The target was the YdaS antitoxin of the YdaST toxin-antitoxin system from Burkholderiaceae.

Target sequence: MDMLNHTPNPNVAEALDLLGGDSAVARLLNVRPWAISKWRKSIPPGRVLWLAEQTGWRKTPHQLCPEIYPNERDGMPLSLQLAQVPA

Starting nanobody, numbered sequentially along the chain: QVQLVESGGGMVQPGGSLRLSCAASGFTFSNSGMSWVRRAPGKGPEWVSDIYGVLSVTYYADSVKGRFTISRDNAKNTLYLQMNSLKPEDTALYYCVKQSYYDGEYFYSWGQGTQVTVSS

This is the structural model for those sequences.
């Protein structure tokens, strides 16, 4: 993704805020808060699954980065794909 | 090296309770996805419950919802399954499972399992 041509994804901001904000997430990764604040503009692709998992999949990989995870259940563990599919 | 060691299984009458434990090592426990999976005699694996992330968000199979509670103690690197109102159909070998993802796919590390037998 090109950060210069990218519209911020509100689902990323919502995921970070659910986890207690940039400083809380930074502590989980042992990085400085400004490293996390950059995710609000463009999340690194390699962090999408980690962030989704930390929210307990309340924010899915599809919601966080539909360009890489184009289907609703992409990137989710198999147990949750089966449990979340209507009967 | 991921290591998972289950304990706490045994024989119990219908309506009884057991608490399973899983001692974990070799990975960052507190933010990993973890599961309990069971295999009844002659059957394939059945997902029982999951716990995810720093918020410890939980999920349950319909067959155990309301009766089983997954939890973990991050200070002790231990995953638990509290099983109440046990039924004969809960008889199975119960496995502690660590979920990992690699190259866009999930794979699982399994313990050796602990036997639960619910019988009159």
């Amino acid at each position: 993704m090109d950060m210069l041509n990218h519209t911020p994804n509100p689902n990323v901001a919502e995921a970070l805020d659910l986890l207690g904000g940039d400083s809380a997430v930074a502590r989980l990764l042992n990085v400085r808060p400004w490293a996390i604040s950059k995710w609000r503009k463009s999340i690194p692709p390699g962090r999408v699954l980690w962030l989704a998992e930390q929210t307990g999949w309340r924010k899915t990989p599809h919601q966080l980065c539909p360009e890489i995870y184009p289907n609703e259940r992409d990137g989710m563990p198999l147990s949750l794909q089966l449990a979340q599919v209507p009967a | 090296q991921v290591q998972l060691v289950e304990s706490g299984g045994g024989m119990v009458q219908p309506g009884g309770s057991l608490r399973l434990s899983c001692a974990a090592s070799g990975f960052t426990f507190s933010n990993s996805g973890m599961s309990w999976v069971r295999r009844a005699p002659g059957k394939g694996p059945e997902w029982v419950s999951d716990i995810y992330g720093v918020l410890s968000v939980t999920y349950y199979a319909d067959s155990v919802k309301g009766r089983f509670t997954i939890s973990r103690d991050n200070a002790k690197n231990t995953l638990y399954l509290q099983m109440n109102s046990l039924k004969p159909e809960d008889t199975a070998l119960y496995y502690c499972v660590k979920q990992s993802y690699y190259d866009g796919e999930y794979f699982y590390s399994w313990g050796q399992g602990t036997q639960v037998t619910v019988s009159s």

All structures and binding effects described here came from computation rather than measurement.

## Design 1: G33P/Y59H

G33P/Y59H gave a far poorer predicted binder than the start, with no reliable pose. The backbone of G33 in CDR1 had hydrogen-bonded to target E53, while Y59 in CDR2 had bonded to the backbone of target G56 and rested against L80. Proline lacks an amide hydrogen and histidine is shorter than tyrosine, so either mutation could have been responsible.

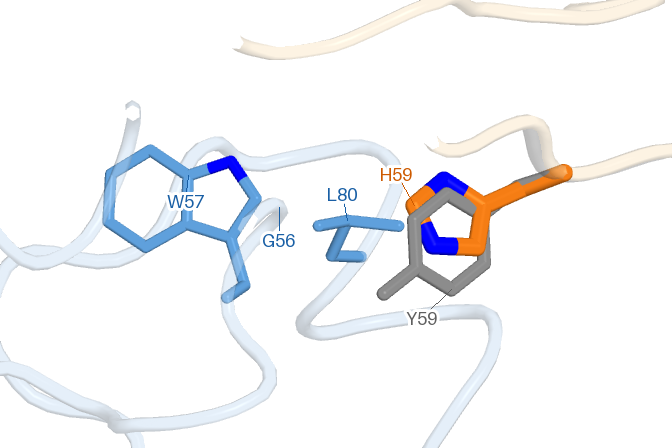
Y59H laid onto the earlier pose, with the old side chain gray, the new one orange and target G56, W57 and L80 blue. Only one of the repeated predictions is pictured each time, with dashes for its possible hydrogen bonds; the description keeps to bonds found in a majority of the models.

## Design 2: Y52I/V54K

With Y52I/V54K in CDR2, the modelled interface deteriorated sharply. Binder Y52 had lain against target W57, P77 and L80 and hydrogen-bonded to S79, and binder V54 had touched target L28. No dependable complex emerged, perhaps because isoleucine offered neither ring nor hydroxyl, or because lysine brought charge to a nonpolar contact.

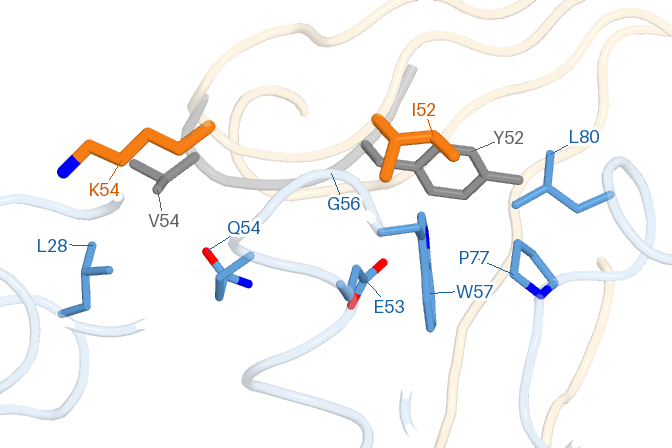
Y52I/V54K with target L28, W57, P77 and L80.

## Design 3: V57N/Y101L

V57N/Y101L was expected to hurt badly. V57 in CDR2 had contacted target G56 and R58, and Y101 in CDR3 had met target L49. A polar amide at the first site or a missing ring at the second may have spoiled the packing, but the variant's placement was too uncertain to tell.

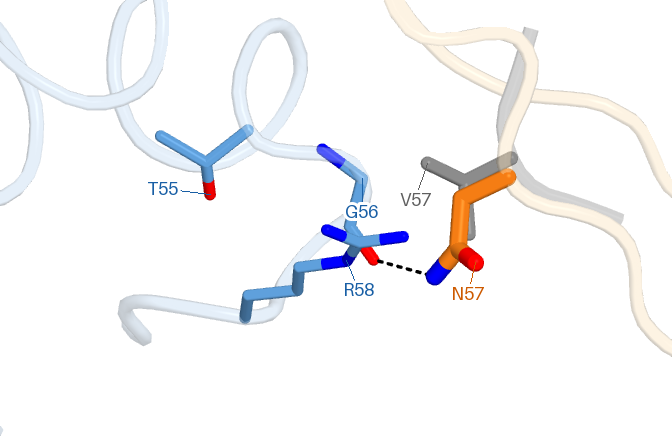
V57N beside target T55, G56 and R58.

## Design 4: D50L/Y59R

The CDR2 pair D50L/Y59R made a much poorer predicted binder, without a settled pose. Leucine could not reproduce the hydrogen bond from binder D50 to target S79. Flexible, charged arginine was probably also an awkward substitute for the tyrosine that had spanned target G56 and L80.

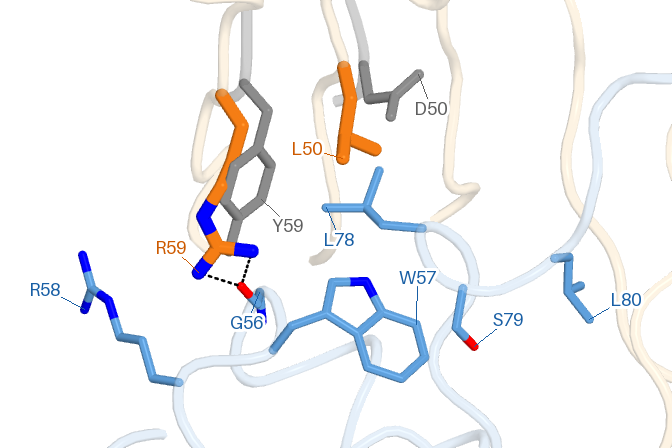
D50L/Y59R near target G56, R58, S79 and L80.

## Design 5: G53A/V54I

The modelled interface deteriorated greatly with G53A/V54I in CDR2. Binder G53 had only grazed target E53 and Q54, but the backbone of neighbouring binder V54 had bonded to target Q54. Glycine permits turns that alanine disfavors, so a distorted loop was plausible, although no trustworthy structure was available to show it.

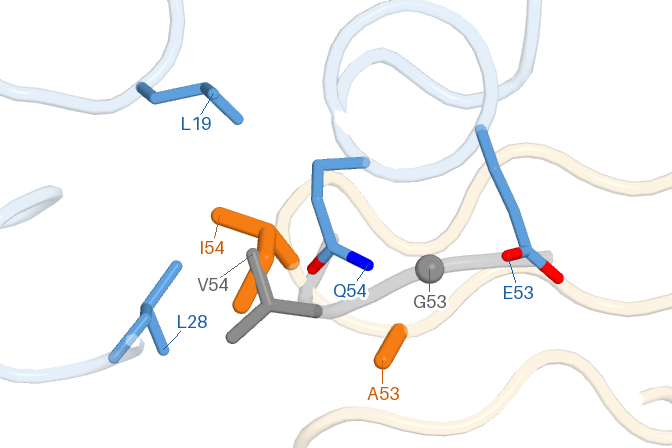
G53A/V54I with target L19, L28, E53 and Q54.

## Design 6: Y108V

Y108V left predicted binding about the same and was not kept. This CDR3 tyrosine had brushed target L78, and valine made no persistent contact, suggesting that the ring contributed little in this setting.

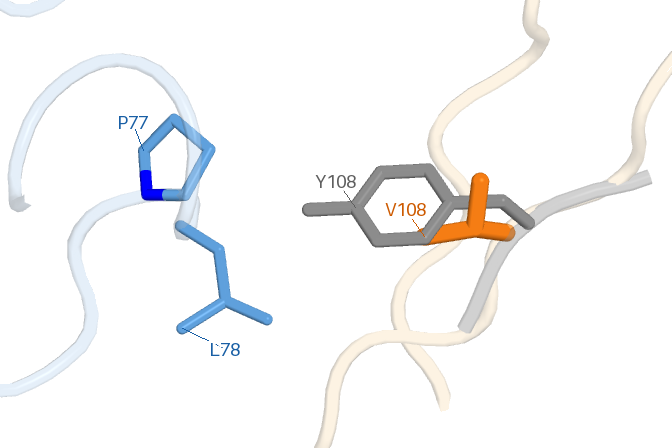
Y108V next to target P77 and L78.

## Design 7: S32R/V57Q

S32R/V57Q was a poorer predicted binder than the start. In CDR1, R32 formed a salt bridge with target E53, which serine had scarcely reached, and binder L55 gained contact with target T55. Binder Q57 stayed against target G56 but lost valine's contact with R58. That loss, or the cost of confining long polar side chains, may have outweighed the gains.

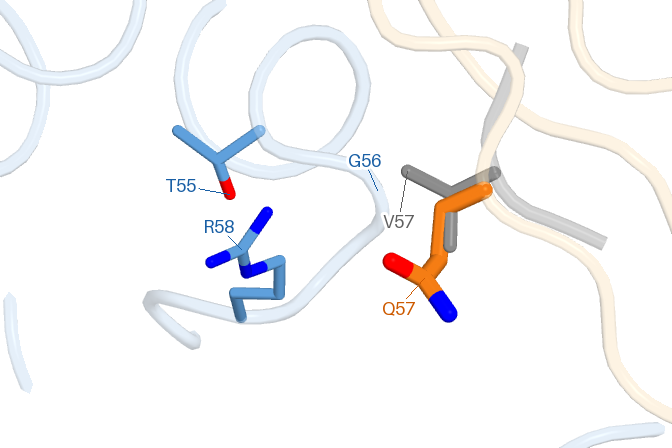
V57Q with target T55, G56 and R58.

## Design 8: L55K/Y59V

L55K/Y59V, both in CDR2, was expected to hurt severely and yielded no convincing complex. Lysine put a charge where leucine had met target L19, while valine lacked the hydroxyl for bonding to target G56. Either change could have undermined the interface.

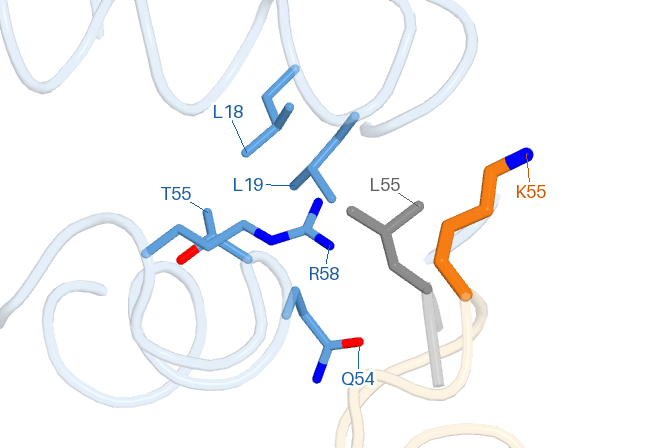
L55K laid onto the earlier pose, near target L18, L19, T55 and R58.

## Design 9: Y59I

Y59I alone produced a far poorer predicted binder, which could not be placed reliably. Isoleucine remained hydrophobic but could not bond to the backbone of target G56. The position therefore seemed to need tyrosine's combination of a hydroxyl for that bond and a ring against target L80.

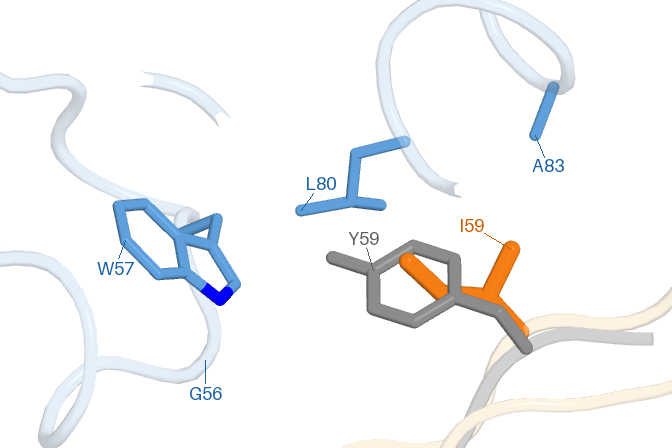
Y59I among target G56, W57, L80 and A83.

## Design 10: S32K/Y52L

Under S32K/Y52L, the modelled interface deteriorated drastically and the pose became uncertain. Lysine might have paired with target E53, but any such benefit was insufficient. Leucine gave up the hydrogen bond to target S79 and the aromatic face against W57 and P77, a plausible cause.

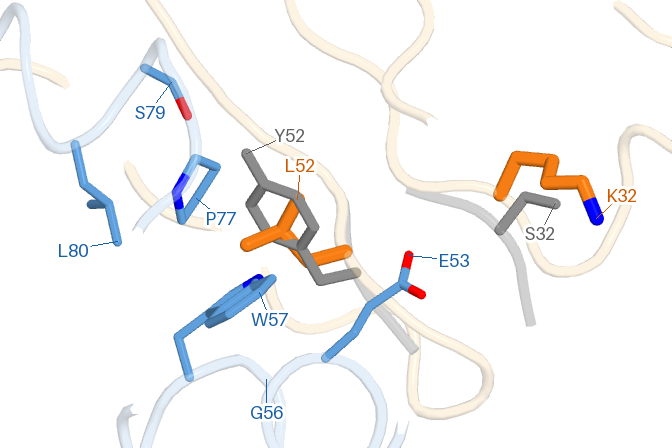
S32K/Y52L with target E53, W57, P77 and S79.

## Design 11: D50S/Y52V

A much poorer predicted binder resulted from D50S/Y52V. Both original side chains had hydrogen-bonded to target S79. The smaller replacements probably left that serine unpartnered and the nearby surface uncovered, though no clear binding mode emerged.

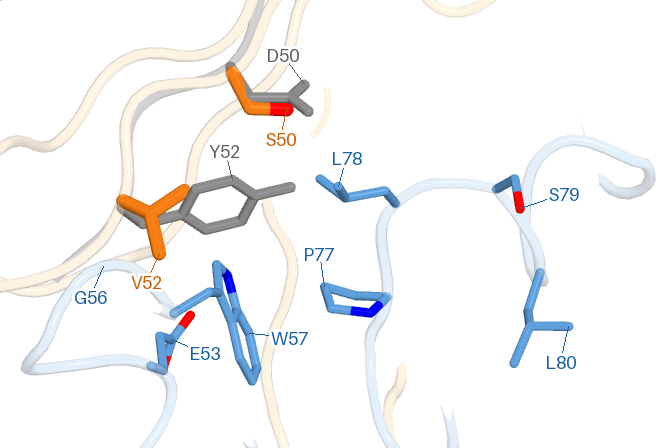
D50S/Y52V around target W57, P77, S79 and L80.

## Design 12: G33A/Y52L

G33A/Y52L was expected to hurt greatly, so the start remained the running best. Alanine added a methyl group where the binder backbone approached target E53, and leucine again removed the ring beside target W57. Without a credible pose, crowding could not be distinguished from lost packing.

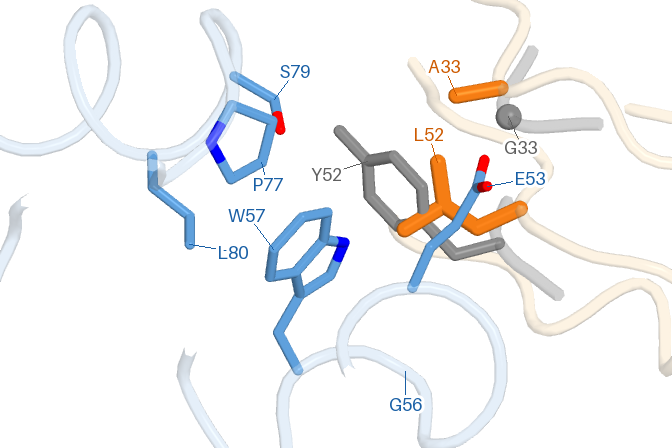
G33A/Y52L beside target E53, W57, P77 and S79.

## Design 13: D50P/V54I

With D50P/V54I the modelled interface improved, and this design became the running best. Binder P50 rested against target S79 in place of aspartate's hydrogen bond, while binder I54 kept the contact with target L28 and the backbone bond to Q54. Framework W47 also reached target L82, and Y106 in CDR3 reached target L49.

Proline may have spared the cost of burying a charge, or isoleucine may have filled its site more fully. Since V54I was tolerated here, G53A became the likelier culprit in design 5.

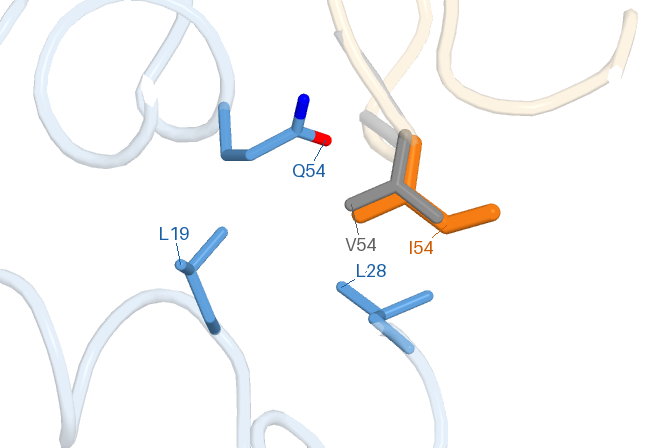
V54I with target L19, L28 and Q54.

## Design 14: Y52L/Q99F

Y52L/Q99F was a far poorer predicted binder than the running best and had no well-defined pose. Binder Y52 had contacted target E53, W57, P77 and L80 and bonded to S79, whereas Q99 in CDR3 had only skimmed target E53, W57 and P77. Losing tyrosine was again suspect, although bulky phenylalanine could also have crowded this patch.

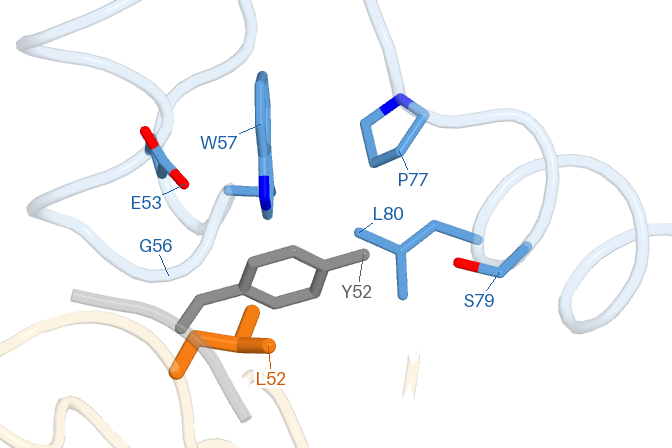
Y52L amid target E53, W57, P77, S79 and L80.

## Design 15: Y101H

Y101H was expected to help greatly, and it joined D50P/V54I in the running best. The CDR3 tyrosine had by then lain against target W50; histidine touched both L49 and W50 and hydrogen-bonded to target E53. The smaller polar ring apparently fitted this helical surface better. Elsewhere, binder P50 gained contact with target L82, and binder Q99 replaced Y52 against target P77.

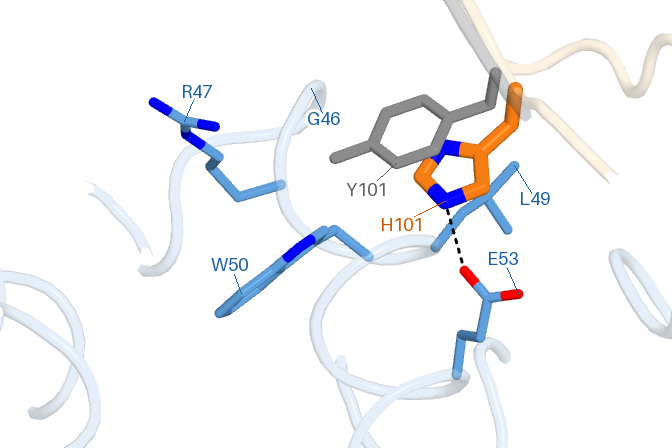
Y101H near target L49, W50 and E53.

## Design 16: N31T/Y106W

Adding N31T/Y106W gave a better predicted binder, and both mutations were carried forward. T31 in CDR1 preserved the backbone bond to target Q54. W106 in CDR3 retained contacts with target L49, W57 and P77 and the bond to the G75 backbone, trading packing against G75 and M76 for E53. Its broader ring, still a hydrogen-bond donor, may have explained the gain, but neither mutation was tested alone. Binder H101 lost its bond to target E53, which suggested that this bond was dispensable.

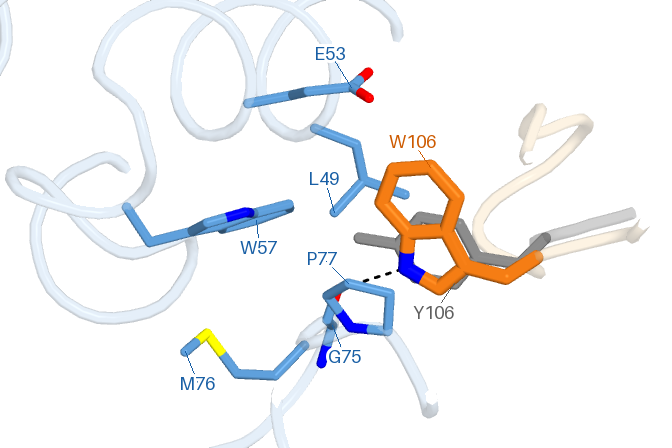
Y106W with target L49, E53, W57, G75 and P77.

## Design 17: I54L/Y59I

The modelled interface deteriorated steeply with I54L/Y59I, leaving the running best unchanged. Binder L54 maintained the contacts with target L28 and Q54. Binder I59, however, lost the bond to target G56 and touched L82 instead of L80. Together with design 9, this pointed to the missing tyrosine as the probable cause.

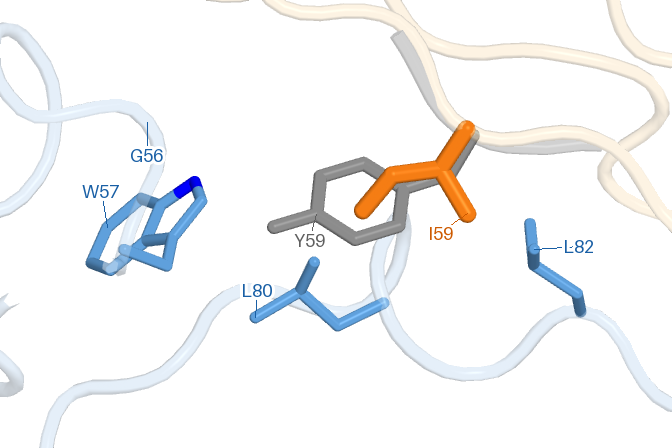
Y59I beside target G56, W57, L80 and L82.

## The final design and the target's preferences

The overall best was design 16, carrying N31T/D50P/V54I/Y101H/Y106W. It was a far better predicted binder than the start, with a confidently modelled interface.

Final sequence: QVQLVESGGGMVQPGGSLRLSCAASGFTFSTSGMSWVRRAPGKGPEWVSPIYGILSVTYYADSVKGRFTISRDNAKNTLYLQMNSLKPEDTALYYCVKQSHYDGEWFYSWGQGTQVTVSS

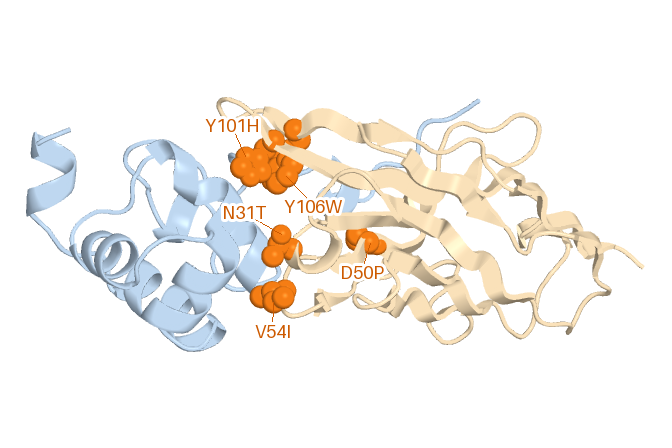
The final complex, with the target pale blue, the binder pale orange and side chains differing from the start as orange spheres.

The predictions favored aromatic side chains able to combine packing with hydrogen bonding. Binder Y52 covered target W57, P77 and L80 while bonding to S79, and binder Y59 linked the target's G56 backbone with L80. In CDR3, histidine was preferred to tyrosine at 101, against target L49 and W50, and tryptophan at 106 suited the surface around target W57 and P77, though it arrived together with T31.

Around these rings, the models favored nonpolar CDR2 residues: P50 and I54, introduced as a pair, and the original L55 and V57. Backbone bonds from binder positions 31, 33 and 54 held target E53 and Q54. The predictions argued most strongly against replacing binder Y59 or Y52, although only Y59 was changed alone. More tentatively, paired mutations argued against enlarging binder G33 or G53 and against placing charged or polar side chains at 54, 55 or 57.